Side-chain changes in a minibinder designed against Hippea glutaredoxin

The target was glutaredoxin from Hippea, with the sequence: MKSIKELPETKGKYVLMFVSNHCPYCRQMEKLMKQIEKDYLDKGIEFYVLNISSNPEIATKYNIMSTPLTYFMNGKEVVGKEMGAVSKRAVELELEELLKAGEFIKKIKKLFGFGKG

The starting minibinder had the sequence: QRKLSPAEMARAEQRFVERVAGLSPEQRVRYRRRFRRMLLRDNGLPVDEDVDEDEDYPFDDDFKEIRAEVLAQ

The structures and binding outcomes described here were all predicted by computation, and none was measured.

The first variant changed N to R at position 43 of the binder, in helix 2, where N43 lay against the target's F112. It was predicted to be severely damaging, and no reliable complex could be modelled. A long, charged side chain may have been hard to accommodate beside the aromatic ring. The starting design remained the template, the best design so far and the basis for further changes.

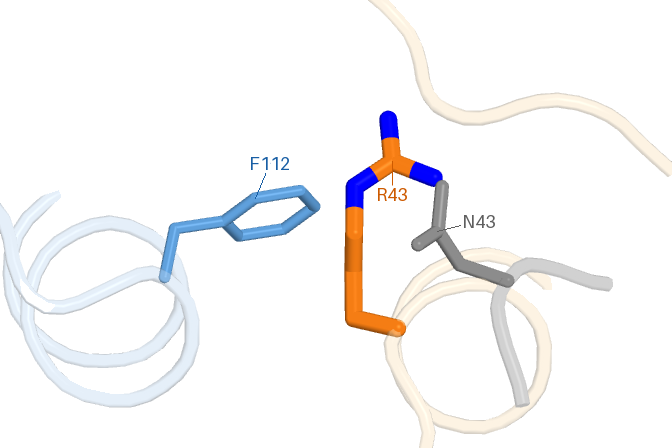
N to R at position 43 near target F112, overlaid on the template's pose, with the old side chain in gray, the new one in orange and the target in blue. Here and below, any dashes link polar atoms that lie close in one sampled model; the description keeps to bonds found in a majority of the models.

The second variant changed R to F at position 28 and L to F at position 40, both in helix 2. R28 formed salt bridges with the target's E82 and E94, while L40 rested on its F104. The pair was predicted to be highly damaging and left the binder's placement uncertain. Phenylalanine cannot pair with acidic groups, although crowding at position 40 could also have contributed.

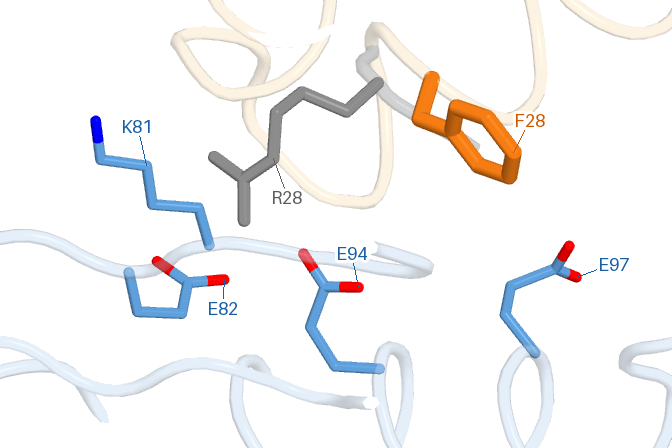
R to F at position 28, overlaid on the template's pose, with target K81, E82, E94 and E97.

Next came P to W at position 6, R to D at position 33 and P to W at position 46. In helix 1, P6 touched the target's I108 and F112. R33 in helix 2 paired with target E97 and lay near K100, and the loop residue P46 touched target L111. The combination was predicted to be damaging. W6 added target K109 to its contacts, but D33 and W46 found no stable partner. The binder's R36 also lost its bridge to E97, and its L45 left F112. These losses probably outweighed any gain at position 6.

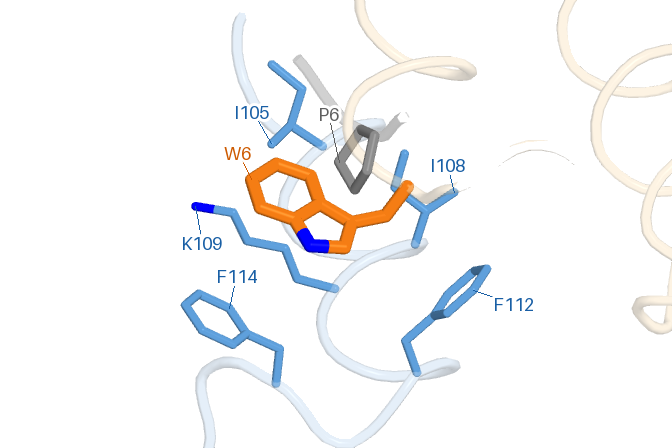
P to W at position 6, with target I105, I108, K109, F112 and F114.

The fourth variant changed R to P at position 32, where the arginine hydrogen-bonded to the backbone of target V79. The predicted effect was severely damaging, with no dependable binding arrangement. Proline removes the side chain's hydrogen-bond donors and tends to distort a helix, so both the contact and the shape of helix 2 may have suffered.

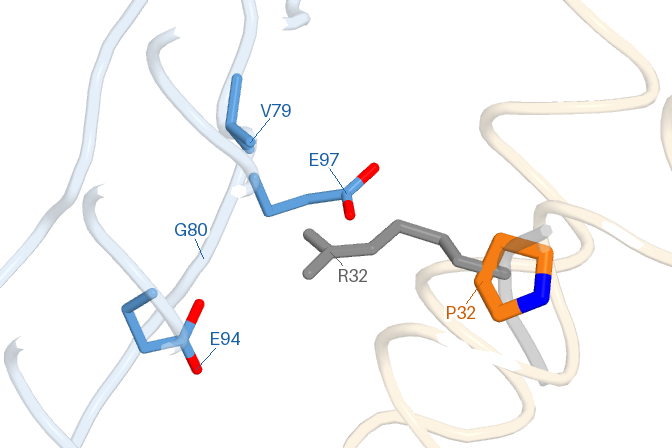
R to P at position 32, with target V79, G80, E94 and E97.

Helix 2 then received E to L at position 26, R to E at position 36 and L to F at position 39. E26 paired with the target's R89 and touched its L93, R36 paired with target E97, and both R36 and L39 lay on target F104. This set was predicted to be strongly damaging, and the complex could not be modelled with confidence. Placing an acid near E97 was one plausible cause, but it could not be separated from the other changes.

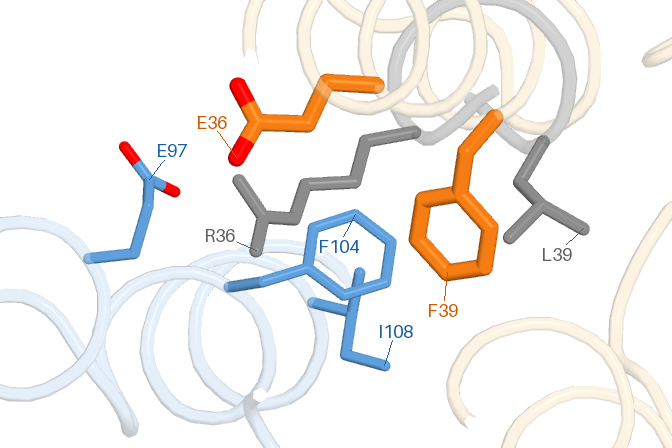
R to E at position 36 and L to F at position 39, overlaid on the template's pose, with target E97, F104 and I108.

The sixth variant combined Q to H at position 14 with A to W at position 21. Q14 in helix 1 touched target E77 and hydrogen-bonded to the backbone of V78, whereas the loop residue A21 only grazed target K81. Together they were predicted to be damaging. W21 spread over the target strand at V78, V79 and G80, and binder V29 reached target L93, but H14 made no lasting contact. The added packing apparently did not compensate for what the glutamine had supplied.

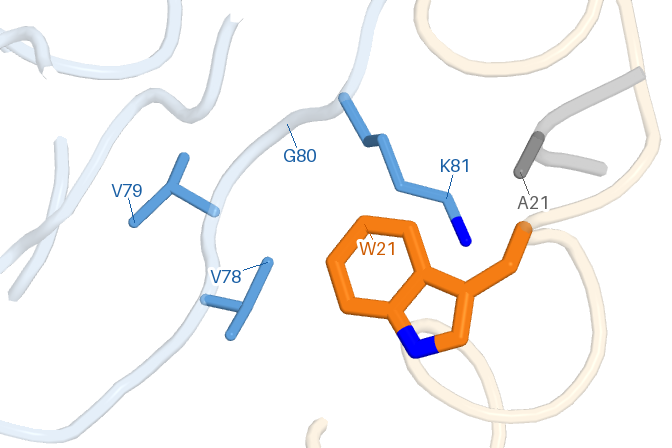
A to W at position 21, with target V78, V79, G80 and K81.

A change from L to Q at position 45 altered a loop residue that rested on the target's L111 and F112. It too was predicted to be damaging. Q45 kept L111 but lost F112, and the neighbouring binder residue P46 came away from L111. A polar amide was probably a poorer cover for this hydrophobic patch than leucine.

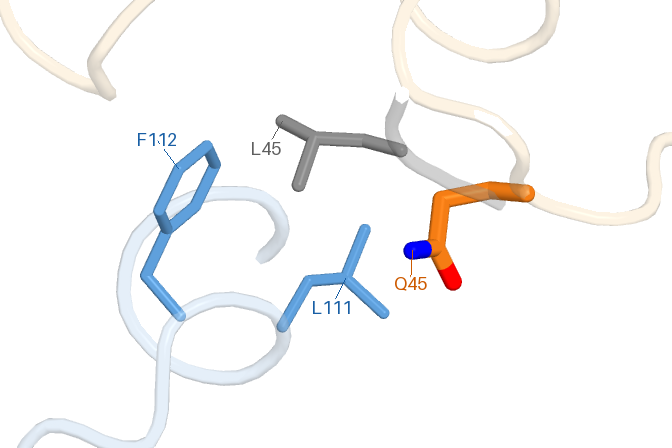
L to Q at position 45, with target L111 and F112.

The eighth variant changed M to I at position 9, A to W at position 10 and, again, A to W at position 21. In helix 1, M9 contacted the target's I108 and F112 and A10 its I105, while A21 lay at the edge of target K81. This combination was predicted to be advantageous and became the template. I9 kept the methionine's partners, W10 touched target E77 as well as I105, and W21 lay on target K81 and M83. Salt bridges from binder E26 to R89, and from R33 and R36 to E97, disappeared. Broader hydrophobic packing may have outweighed these losses, though no single change could be credited.

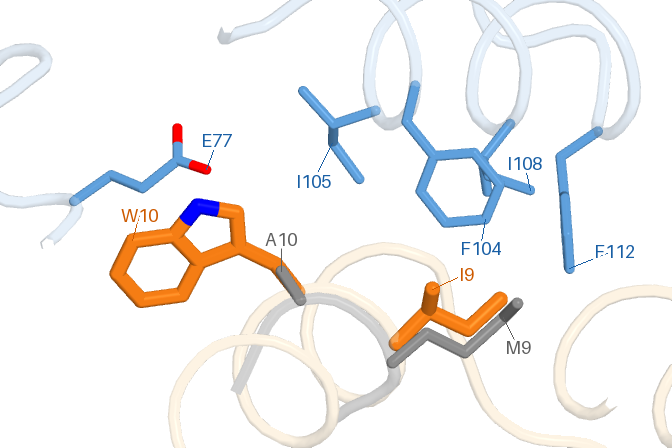
M to I at position 9 and A to W at position 10, with target E77, F104, I105, I108 and F112.

On this template, I to F at position 9 was paired with R to Y at position 36. I9 sat against the target's I108 and F112, and R36 against its F104. The result was predicted to be severely damaging, and no convincing complex emerged. One or both rings may have been too bulky for the space along this target helix.

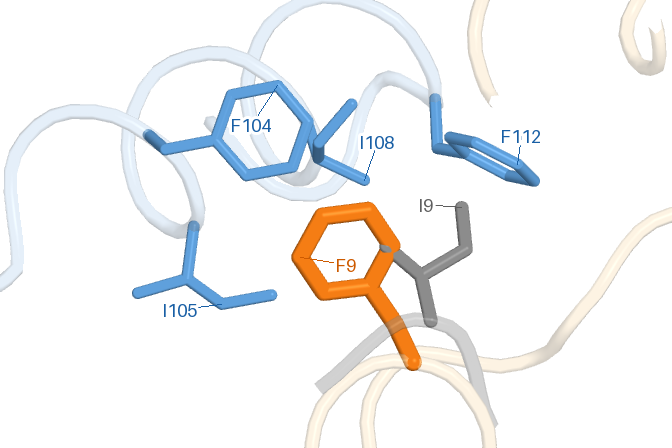
I to F at position 9, overlaid on the template's pose, with target F104, I105, I108 and F112.

The tenth variant changed only R to Q at position 36, where the arginine still touched target F104 but no longer paired with E97. This was predicted to be advantageous, and the variant became the template. Q36 stayed on F104, while binder W21 gained target V78, V79 and G80. Binder W10 and E13 moved away from target E77, easing a like-charge approach by E13, and Q14 lost its hydrogen bond to the V78 backbone. Glutamine may have preserved the packing without an unpaired charge, allowing the binder to settle differently.

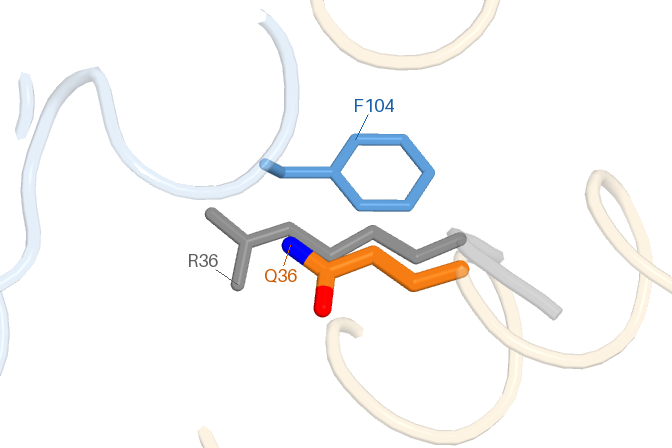
R to Q at position 36, with target F104.

The same residue, lying on target F104, was then shortened by changing Q to N at position 36. The prediction was that this would be highly damaging. N36 still reached F104, but binder R32 lost a salt bridge that it made to target E77 in the template. The contacts did not fully explain so large an effect, although a shorter reach and asparagine's weaker preference for helices may have mattered.

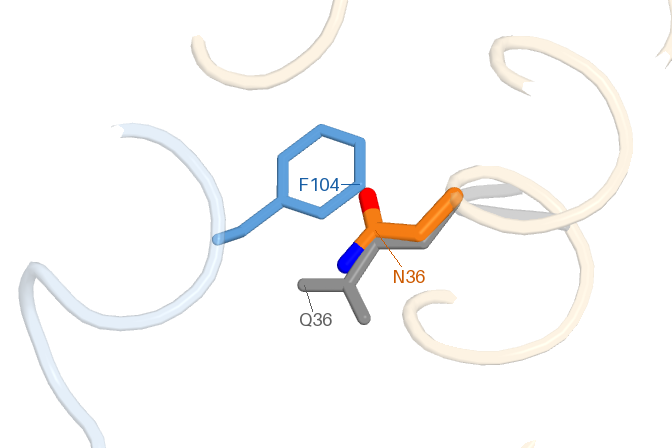
Q to N at position 36, with target F104.

The twelfth variant changed E to Q at position 26 and R to Q at position 32. E26 rested on the target's L93, and R32 paired with its E77. These changes were predicted to be damaging. Q26 only brushed target R89 and L93, and Q32 had no consistent partner. Both the loosened packing and the missing salt bridge could have been responsible.

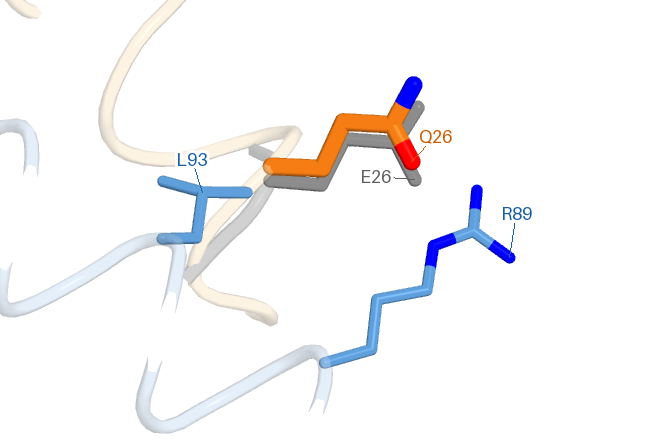
E to Q at position 26, with target R89 and L93.

A charge reversal followed, R to E at position 33. In the current template, R33 again paired with target E97 while lying near the positive K100. The reversal was predicted to be damaging. E33 formed a salt bridge with K100 but now faced the like charge of E97. Of these two target residues, E97 therefore appeared to be the more valuable partner.

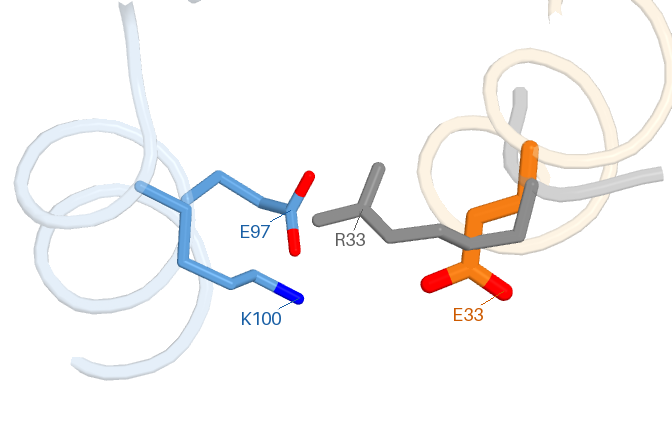
R to E at position 33, with target E97 and K100.

The fourteenth variant changed V to L at position 17, a helix 1 site in marginal contact with target V78. It was predicted to be tolerated, with essentially no difference, and the template was kept. L17 made equally little contact, suggesting that the extra carbon found nothing useful to cover.

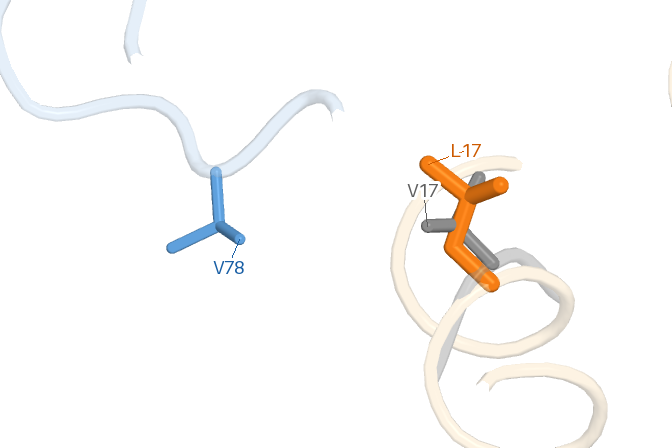
V to L at position 17, with target V78.

Also in helix 1, a change from E to D at position 13 shortened a residue that lay against target F104. This was predicted to be severely damaging. D13 retained that contact, while binder W21 lost target V79, a small difference that left the size of the effect unexplained. Aspartate offers less aliphatic surface and favors helices less than glutamate, either of which might have contributed.

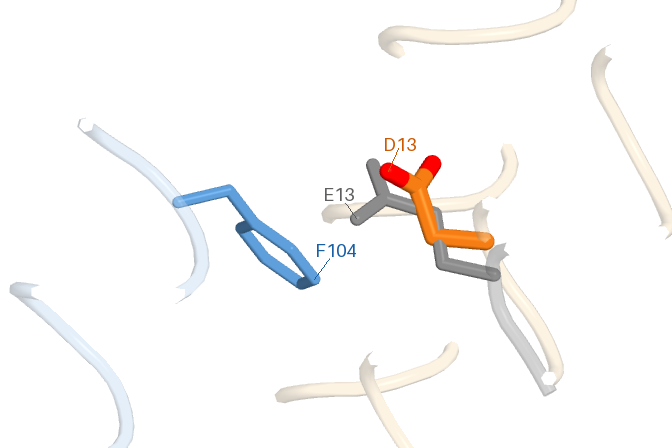
E to D at position 13, with target F104.

The sixteenth variant changed P to H at position 6 and V to I at position 29. P6 by then touched the target's I108, F112 and F114, and V29 in helix 2 touched its E97. The pair was predicted to be advantageous and was carried forward as the template. H6 exchanged I108 for target K109 while keeping both phenylalanines. I29 reached target L93 as well as E97, and binder R32 gained a bridge to E97. A ring beside the aromatic residues and a slightly larger hydrophobic group near L93 were both plausible sources of the gain.

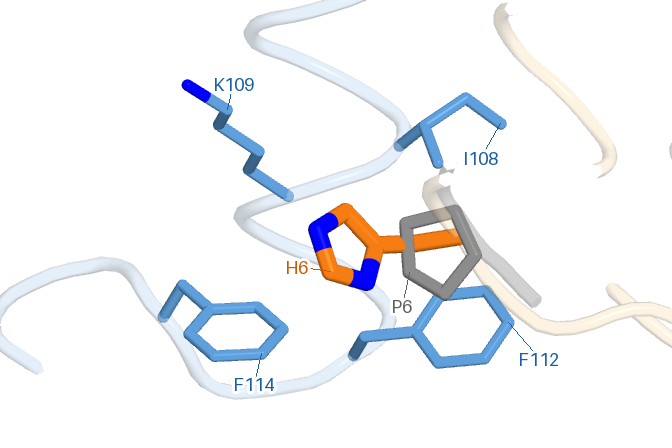
P to H at position 6, with target I108, K109, F112 and F114.

The next variant changed I to Y at position 29, R to Y at position 32 and D to S at position 48. I29 covered the target's L93 and E97, R32 paired with its E77 and E97, and the loop residue D48 with its K107. The set was predicted to be strongly damaging and gave no trustworthy binding geometry. Lost charge pairing and crowding by the tyrosines were both possible causes.

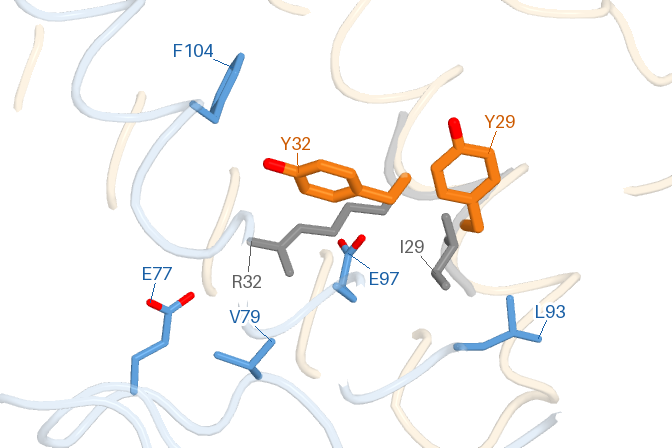
I to Y at position 29 and R to Y at position 32, overlaid on the template's pose, with target E77, V79, L93, E97 and F104.

Another combined S to A at position 5, V to I at position 17 and R to E at position 28. The loop residue S5 and V17 only skimmed the target's F112 and V78, respectively, whereas R28 bridged its E82 and E94. This variant was predicted to be severely damaging, and its placement on the target was unresolved. Repulsion between E28 and the target's glutamates seemed the likeliest cause, although that change was not tested alone.

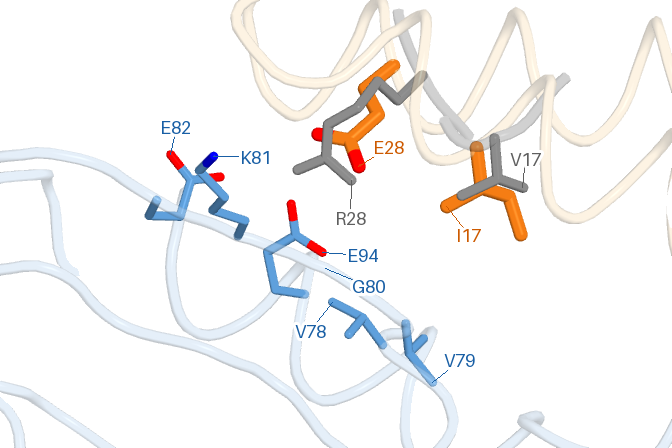
R to E at position 28 and V to I at position 17, with target V78, V79, G80, K81, E82 and E94.

The nineteenth variant changed H to A at position 6, R to S at position 28 and I to D at position 29. H6 lay on the target's K109, F112 and F114, R28 paired with its E82 and E94, and I29 covered its L93 and E97. The predicted outcome was highly damaging, again without a reliable complex. The changes removed packing surface and a positive charge and introduced an acid near E97, and any of these could have contributed.

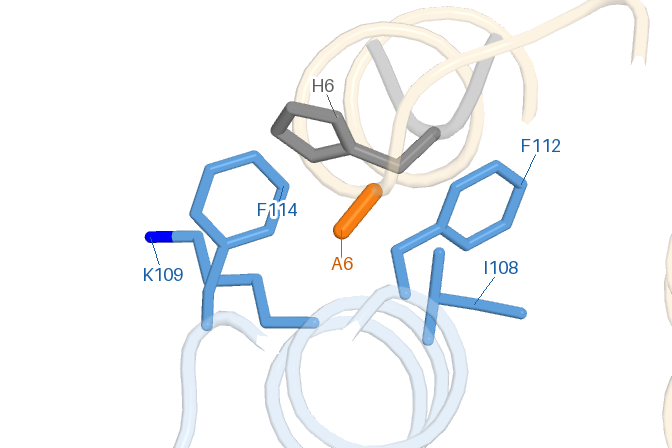
H to A at position 6, overlaid on the template's pose, with target I108, K109, F112 and F114.

The best design overall was the sixteenth variant, which differed from the start at H6, I9, W10, W21, I29 and Q36. It was predicted to be far better than the starting design, with a confidently modelled interface. Its sequence was: QRKLSHAEIWRAEQRFVERVWGLSPEQRIRYRRRFQRMLLRDNGLPVDEDVDEDEDYPFDDDFKEIRAEVLAQ

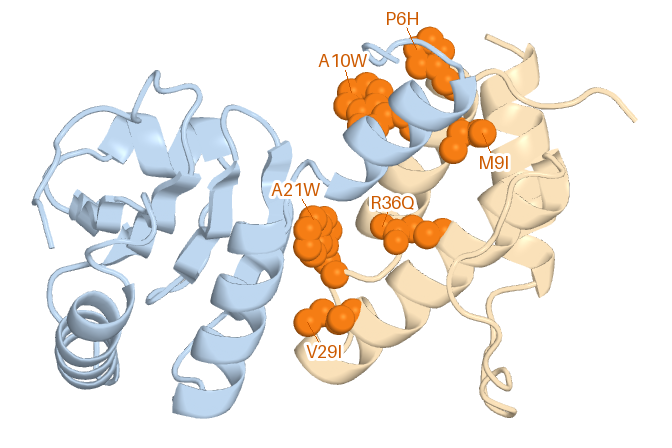
The final complex, with the target in pale blue, the binder in pale orange and the side chains that differ from the start as orange spheres.

Taken together, the predictions favored close packing along the target's surface from F104 to F114. Binder H6, I9 and W10 covered this surface from helix 1, and a hydrophobic L45 with P46 covered target L111. Target F104 was surrounded by binder I9, E13, Q36, L39 and L40, and side-chain length appeared important there, with glutamate preferred to aspartate at position 13 and glutamine to both arginine and asparagine at position 36. The favored design also placed the broad ring of W21 on the target strand from V78 to K81, and P25, E26 and I29 against target L93, although its changes at positions 6, 9, 10, 21 and 29 were only ever introduced in combination.

The predictions also favored arginine at binder positions 28, 32 and 33, facing the target's acidic E77, E82, E94 and E97, and the best design retained D48 opposite target K107. They argued against replacing those arginines, placing proline within helix 2, or introducing arginine at position 43 or glutamine at position 45. Aromatic residues at positions 9, 29, 36, 39 and 40 appeared only in damaging combinations, so they were suspect without being individually excluded.